# A minibinder against bacterial 7,8-dihydroneopterin aldolase

Target sequence: MTKIRINNAKFYSYHGVLDYEKEFGNEFEVDIEMECDLTGLSLSDDLHKTVNYLDVYNSVRTVFNENKYHLIETVNYLICKMILDKFPLVNSVEVRIRKPNAPLGIIDSVEIIHKSVRSV

Starting binder sequence: SRRRRRIVRQSRFVLRLYQKLIAKGTYSSEDVDHILILVETAIIRLKLARPGEALALELEEAAERLEAIREEQRRAAQ

The two are predicted to dock like this:
Amino acid sequence: MTKIRINNAKFYSYHGVLDYEKEFGNEFEVDIEMECDLTGLSLSDDLHKTVNYLDVYNSVRTVFNENKYHLIETVNYLICKMILDKFPLVNSVEVRIRKPNAPLGIIDSVEIIHKSVRSV
Amino acid sequence: SRRRRRIVRQSRFVLRLYQKLIAKGTYSSEDVDHILILVETAIIRLKLARPGEALALELEEAAERLEAIREEQRRAAQ
Repeated sequence: MTKIRINNAKFYSYHGVLDYEKEFGNEFEVDIEMECDLTGLSLSDDLHKTVNYLDVYNSVRTVFNENKYHLIETVNYLICKMILDKFPLVNSVEVRIRKPNAPLGIIDSVEIIHKSVRSV
Repeated sequence: SRRRRRIVRQSRFVLRLYQKLIAKGTYSSEDVDHILILVETAIIRLKLARPGEALALELEEAAERLEAIREEQRRAAQ
């Protein structure tokens, strides 16, 4: 299995339960880690026989900003589900979503982590 | 450093958030309280990371205004 990571992708969106979050939005940081079966790649150096991380990024951005949700847990679940549905070479995906600007005091961020594994 | 740049970016976001609240012109007590926490946190982070930063002065003015709004809301609720 080969790991492909997209690290610290930044999105601006309106997810949250607080009124100001829903109205004014918030910055989010996203990490995506995929375990991929690239046994078909061989020595061909063929872009079409791997997971195209440009397509993954764009698809994640679309899901992340498509709708507003109260819980970033919901967004995380939907992103994991979409990656497994759209990218058949991905056997497992772990998505980390951070909210750096949560009104809790002096913290680095709130982070939600979800992992989905392709069923047999 | 990367940490200092991140603190400055976060602090500018918080200042813009305050400016959006003020521009709205109507203030729930919950939004005032939450944004004040963000502003106060940003001031502390900036003073530790970049002493004398002009952004911290803007956030201190924002905190003073939010505190005044909060006091006005408390008086109106009596």

All structures and outcomes described here were predicted by computation, and none was measured.

## The target loop from Pro100 to Asp108 and the binder's periphery

The first round introduced Gln10Lys/Leu57Arg/Leu59Ala into the binder, and computed binding went up. Gln10, in helix 1, had only grazed the target. Lys10 lay against target Pro100, hydrogen-bonded to the backbone of Pro100 and Asp108, and formed a salt bridge with Asp108, as did binder Arg6. The helix 3 mutations made no lasting contact, so the lysine was the likeliest contributor, although it was not tested alone. This design became the current lead.

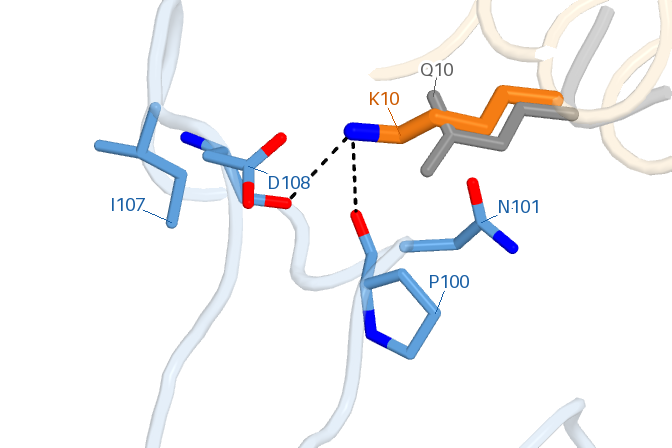
Gln10Lys beside target Pro100, Asn101, Ile107 and Asp108, with the old side chain in gray, the new one in orange and target residues in blue. Only one of the repeated predictions is pictured each time, with dashes for its possible hydrogen bonds; some don't hold up in repeat predictions, and the text doesn't count them.

Round 2 added Ser29Pro/Leu48Arg, for a further predicted gain. Neither helix 2 position engaged the target, before or after. Binder Arg9 came to rest against the target's Lys10, while both salt bridges to Asp108 disappeared. The contacts offered no clear explanation, but both mutations were carried into the current lead.

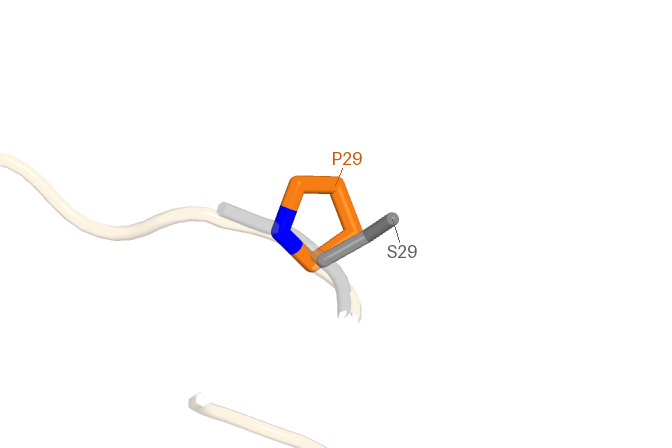
Ser29Pro, with no target residue near enough to be drawn.

With Lys10Leu/His34Ile in round 3, predicted binding was far weaker, and the pair was discarded. Ile34, in helix 2, preserved the histidine's contacts with target Leu18, Tyr20 and Pro103. Leu10 still touched Pro100, and its backbone bonded to Asn101, but its nonpolar side chain could not replace the lysine's hydrogen bonds. That loss may have mattered, as may the loosening of binder Phe13 and Ile35 from target Asn101 and Tyr20, respectively.

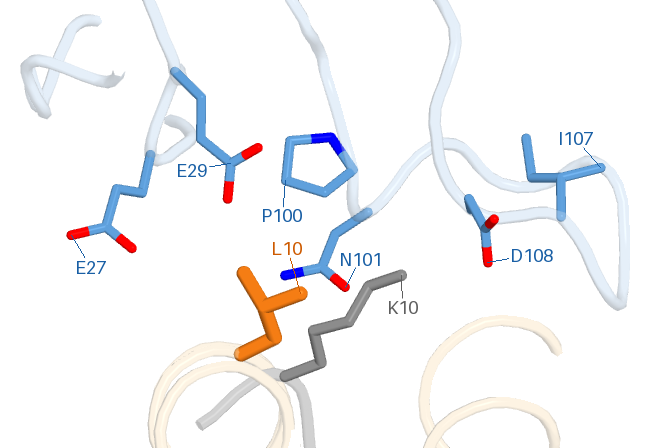
Lys10Leu with target Glu27, Glu29, Pro100, Asn101, Ile107 and Asp108.

## Helix 1, the target strands and neighboring contacts

Round 4 tested Lys10Val/Phe13Pro, and the modelled interface deteriorated sharply. Valine behaved much as leucine had. Phe13 had spread its ring across target Tyr12, Asn26, Glu27 and Asn101, whereas proline merely brushed Glu27. Proline also lacks the amide hydrogen needed for regular helical bonding, so it may have distorted helix 1. The current lead was retained.

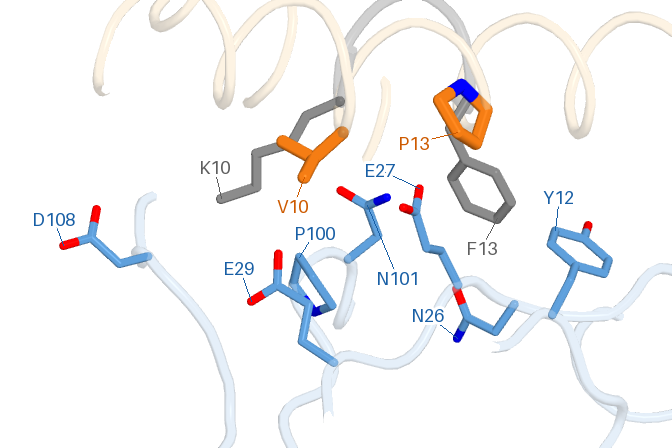
Lys10Val/Phe13Pro with target Tyr12, Asn26, Glu27, Glu29, Pro100, Asn101 and Asp108.

Leu21Glu/Arg45Leu, in round 5, brought a large predicted loss and was set aside. Glu21 still touched target Phe24, but placed a charge against an aromatic ring that leucine had covered. In helix 2, Arg45 had hydrogen-bonded to the backbone of target Ile107, while Leu45 scarcely reached Ile106. Either mismatch could have contributed.

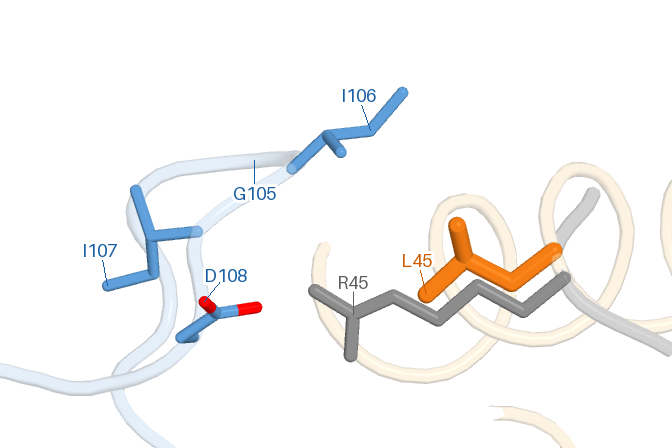
Arg45Leu with target Gly105, Ile106, Ile107 and Asp108.

In round 6, Arg9Tyr/Ile44Pro made the design much less likely to bind, by the model, and was not kept. Arg9 had formed a salt bridge with target Glu27, though close to the target's positively charged Lys10. Tyr9 instead leaned on Glu27 and hydrogen-bonded to it. Pro44 gave up most of the isoleucine's contact with target Ile106 and probably strained helix 2.

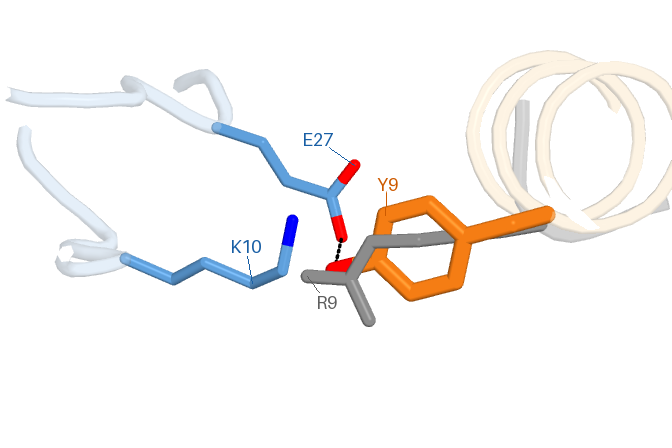
Arg9Tyr with target Lys10 and Glu27.

Round 7 combined Lys10Phe/Phe13Asn; computed binding fell steeply, and the current lead stood. Phe10 rested on target Pro100 and Asn101 without the lysine's hydrogen bonds. Asn13 bonded to target Glu27 but abandoned the broad surface the ring had covered. The binder thus appeared to need hydrogen bonding at position 10 and bulk at 13, rather than the reverse.

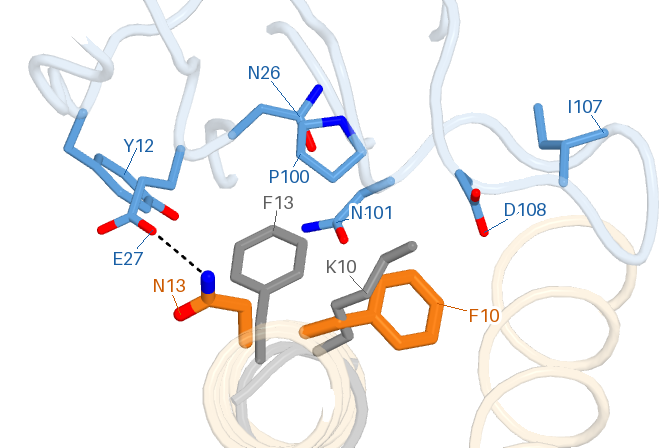
Lys10Phe/Phe13Asn with target Tyr12, Asn26, Glu27, Pro100, Asn101, Ile107 and Asp108.

## The surface around target Tyr20 and Phe24

Round 8, Arg6Lys/Leu17Asp/Leu38Met, gave a large predicted loss and was dropped. The shorter Lys6 lost the arginine's salt bridge with target Glu29. Leu17 had lain against both Tyr20 and Phe24 of the target, but Asp17 reached only Phe24, and its charge presumably suited those rings poorly. Met38, in helix 2, kept the leucine's contacts with target Tyr20, Ala102 and Pro103 but lost Asn101.

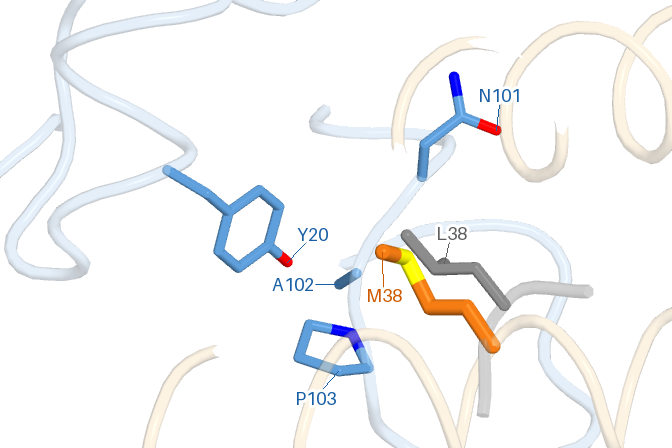
Leu38Met with target Tyr20, Asn101, Ala102 and Pro103.

After Phe13Ser/Leu21Asp in round 9, predicted binding was much weaker, and the current lead remained. The binder could not be placed reliably, so its new contacts were unknown. Small polar residues had replaced hydrophobic ones that covered target Tyr12 and Phe24, a plausible cause.

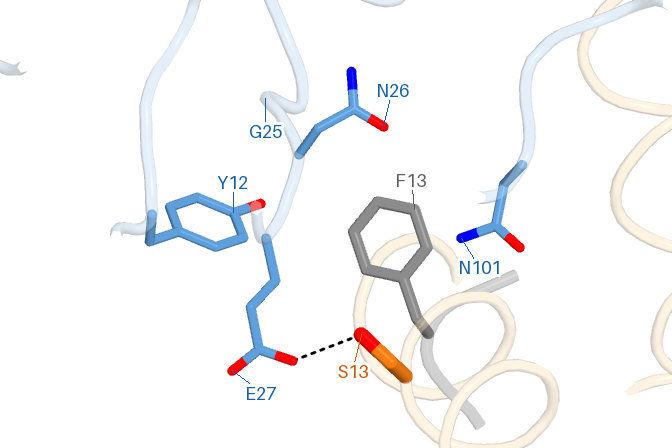
Phe13Ser with target Tyr12, Gly25, Asn26, Glu27 and Asn101.

## Charged residues along the interface

Round 10 introduced Lys10Glu/Lys24His/Arg45Tyr, and computed binding dropped sharply, again leaving the binder's position uncertain. The replaced residues had supplied hydrogen bonds to the target loop's backbone and, from Lys24, a salt bridge to target Glu23. A glutamate at position 10 could not donate such bonds and might have been repelled by target Asp108. None of these mutations was retained.

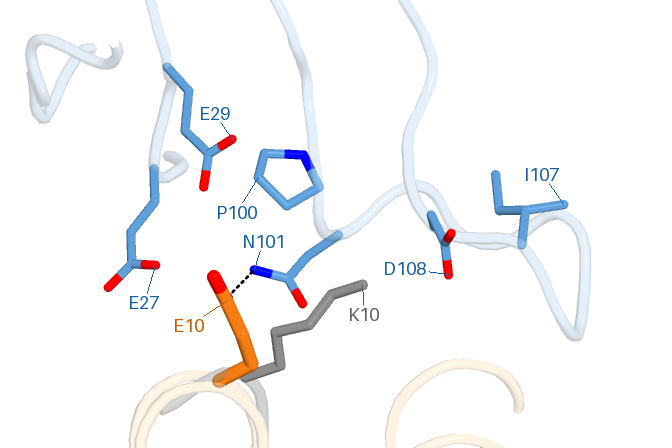
Lys10Glu with target Glu27, Glu29, Pro100, Asn101, Ile107 and Asp108.

Lys10Arg/Ala54Lys followed in round 11, with a predicted loss that left the current lead in place. Arg10 preserved the lysine's contacts and added a hydrogen bond to the backbone of target Ile107, while position 54 stayed clear of the target. Binder Arg9 slipped off the target's Lys10, but the contacts did not readily explain the decline.

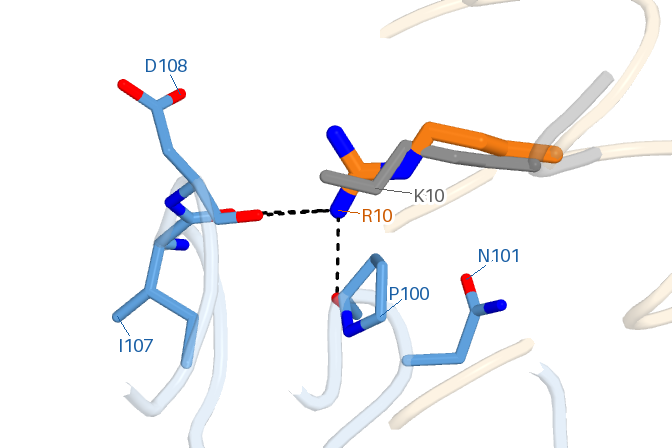
Lys10Arg with target Pro100, Asn101, Ile107 and Asp108.

Round 12 tried Lys24Glu/Asp31Gln, and predicted binding weakened. Gln31 removed a negative charge near target Asp19 and hydrogen-bonded to Glu23, but surrendered the aspartate's bond to the Tyr20 backbone. Glu24 turned the salt bridge with Glu23 into a meeting of like charges, and binder Leu17 left target Phe24. These costs apparently outweighed the restored salt bridges to Asp108, and the pair was rejected.

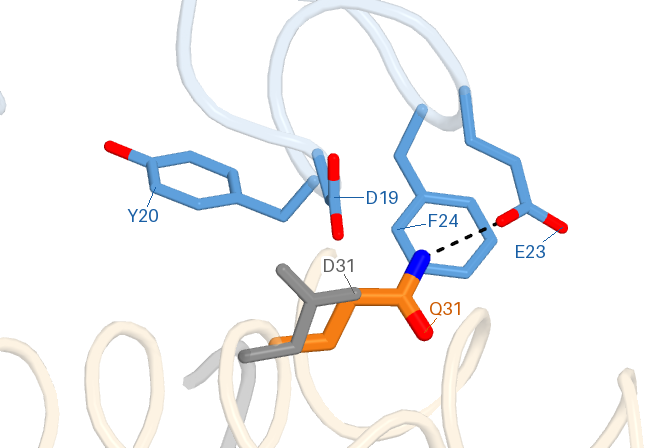
Asp31Gln with target Asp19, Tyr20, Glu23 and Phe24.

## The hydrophobic faces of helices 1 and 2

With Ile35Val/Leu38Phe in round 13, the modelled interface deteriorated greatly, and neither mutation was adopted. The shorter Val35 no longer held target Tyr20. Phe38 touched the same residues as leucine, yet binder Lys10 stopped resting on target Pro100 and Phe13 left Tyr12. The larger ring may have shifted the binder.

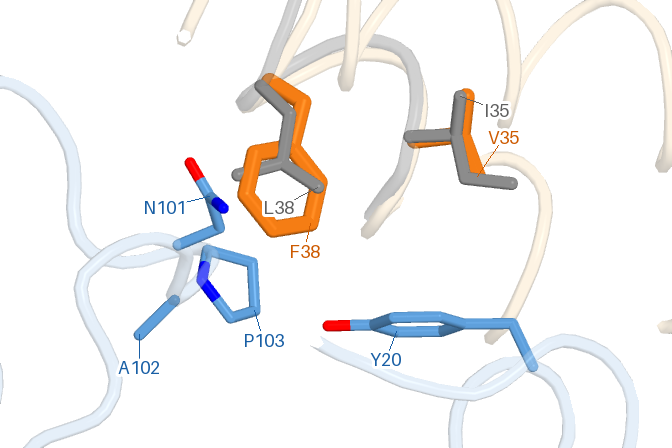
Ile35Val/Leu38Phe with target Tyr20, Asn101, Ala102 and Pro103.

Round 14 examined Arg9Tyr/Phe13Trp/Ile37Val; computed binding went down, and the current lead held. Tyr9 again traded the salt bridge with target Glu27 for a hydrogen bond, and Val37 stayed on Pro103. Trp13 kept Tyr12, Asn26 and Asn101 but lost Glu27. The decline was milder than in other rounds that replaced Phe13, consistent with a preference for an aromatic ring there.

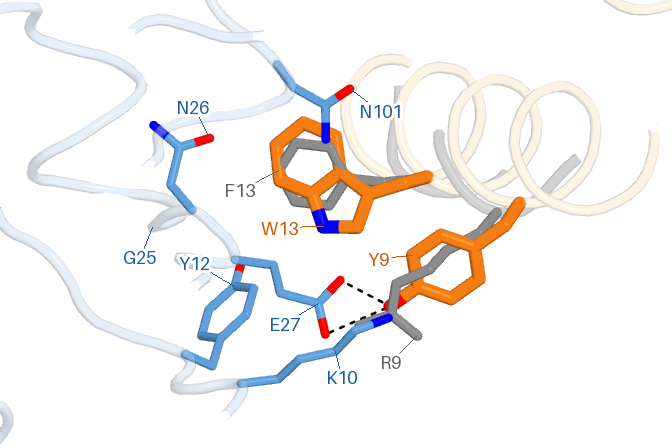
Arg9Tyr/Phe13Trp with target Lys10, Tyr12, Gly25, Asn26, Glu27 and Asn101.

Arg9Glu/Phe13Met/Leu38Ile, in round 15, left the design far less likely to bind, by the model, and was discarded. Glu9 paired with the target's Lys10 but faced the like charge of Glu27. Ile38 retained the leucine's partners, whereas Met13 touched only Glu27, and binder Lys10 lost its bond to the Pro100 backbone. Methionine seemed a poor substitute for the flat ring.

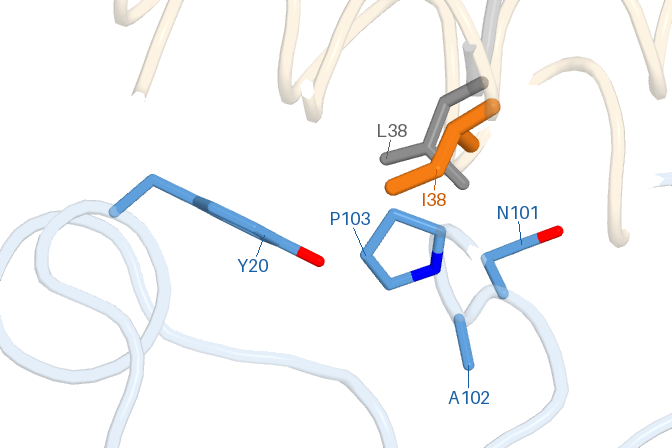
Leu38Ile with target Tyr20, Asn101, Ala102 and Pro103.

## The rim near target Asp19

Round 16 introduced Glu30Ser/Ala56Arg/Glu67Arg, and predicted binding was stronger. Glu30, in helix 2, had sat near the similarly charged target Asp19. Ser30 made no lasting contact, and neither did the helix 3 arginines. Relief of that repulsion, or a more positive binder facing an acidic site, could have explained the gain. All three mutations entered the current lead.

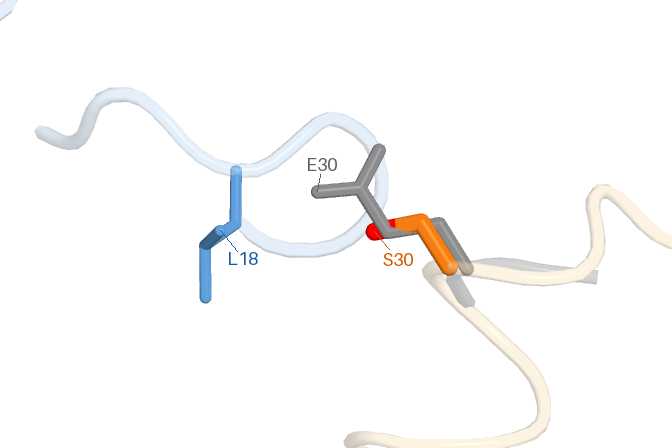
Glu30Ser with target Leu18.

## What the target asks of a binder

The best design combined the mutations of rounds 1, 2 and 16, and its predicted binding was far stronger than at the start, with a confidently modelled interface.

Final binder sequence: SRRRRRIVRKSRFVLRLYQKLIAKGTYSPSDVDHILILVETAIIRLKRARPGEALRREAEEAAERLRAIREEQRRAAQ

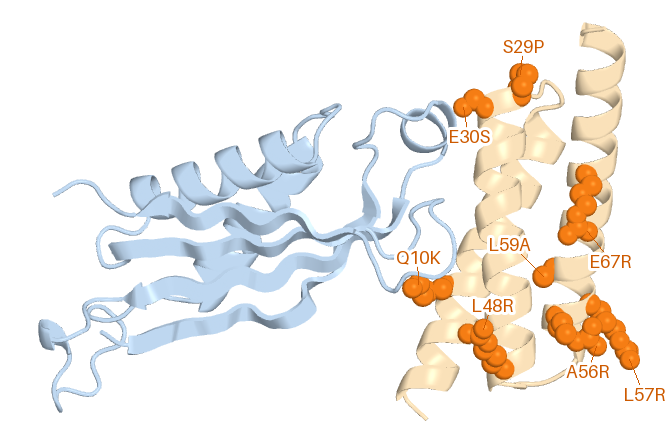
The final complex, with the target in pale blue, the binder in pale orange and side chains that differ from the start as orange spheres.

The predictions favored a hydrophobic center, although no mutation was tested alone. On binder helix 1, this meant phenylalanine at 13 against target Tyr12, Asn26, Glu27 and Asn101, and leucine at 17 against Tyr20 and Phe24. Leucine was also preferred to acidic residues at 21. On helix 2, Ile35 and Leu38 met target Tyr20, His34, Ile37 and Leu38 met Pro103, and Thr41 and Ile44 met Ile106.

Around this center, the model favored positive side chains: binder Lys10 and Arg45 bonded to the target loop's backbone, Arg6 paired with target Glu29, and Lys24 with Glu23. A neutral residue at binder position 30 appeared to suit the neighborhood of target Asp19. The predictions argued against prolines at 13 and 44, acidic residues at 10, 17, 21 and 24, and nonpolar replacements for Lys10. Even conservative exchanges of Phe13 or Leu38 appeared only in designs with weaker computed binding.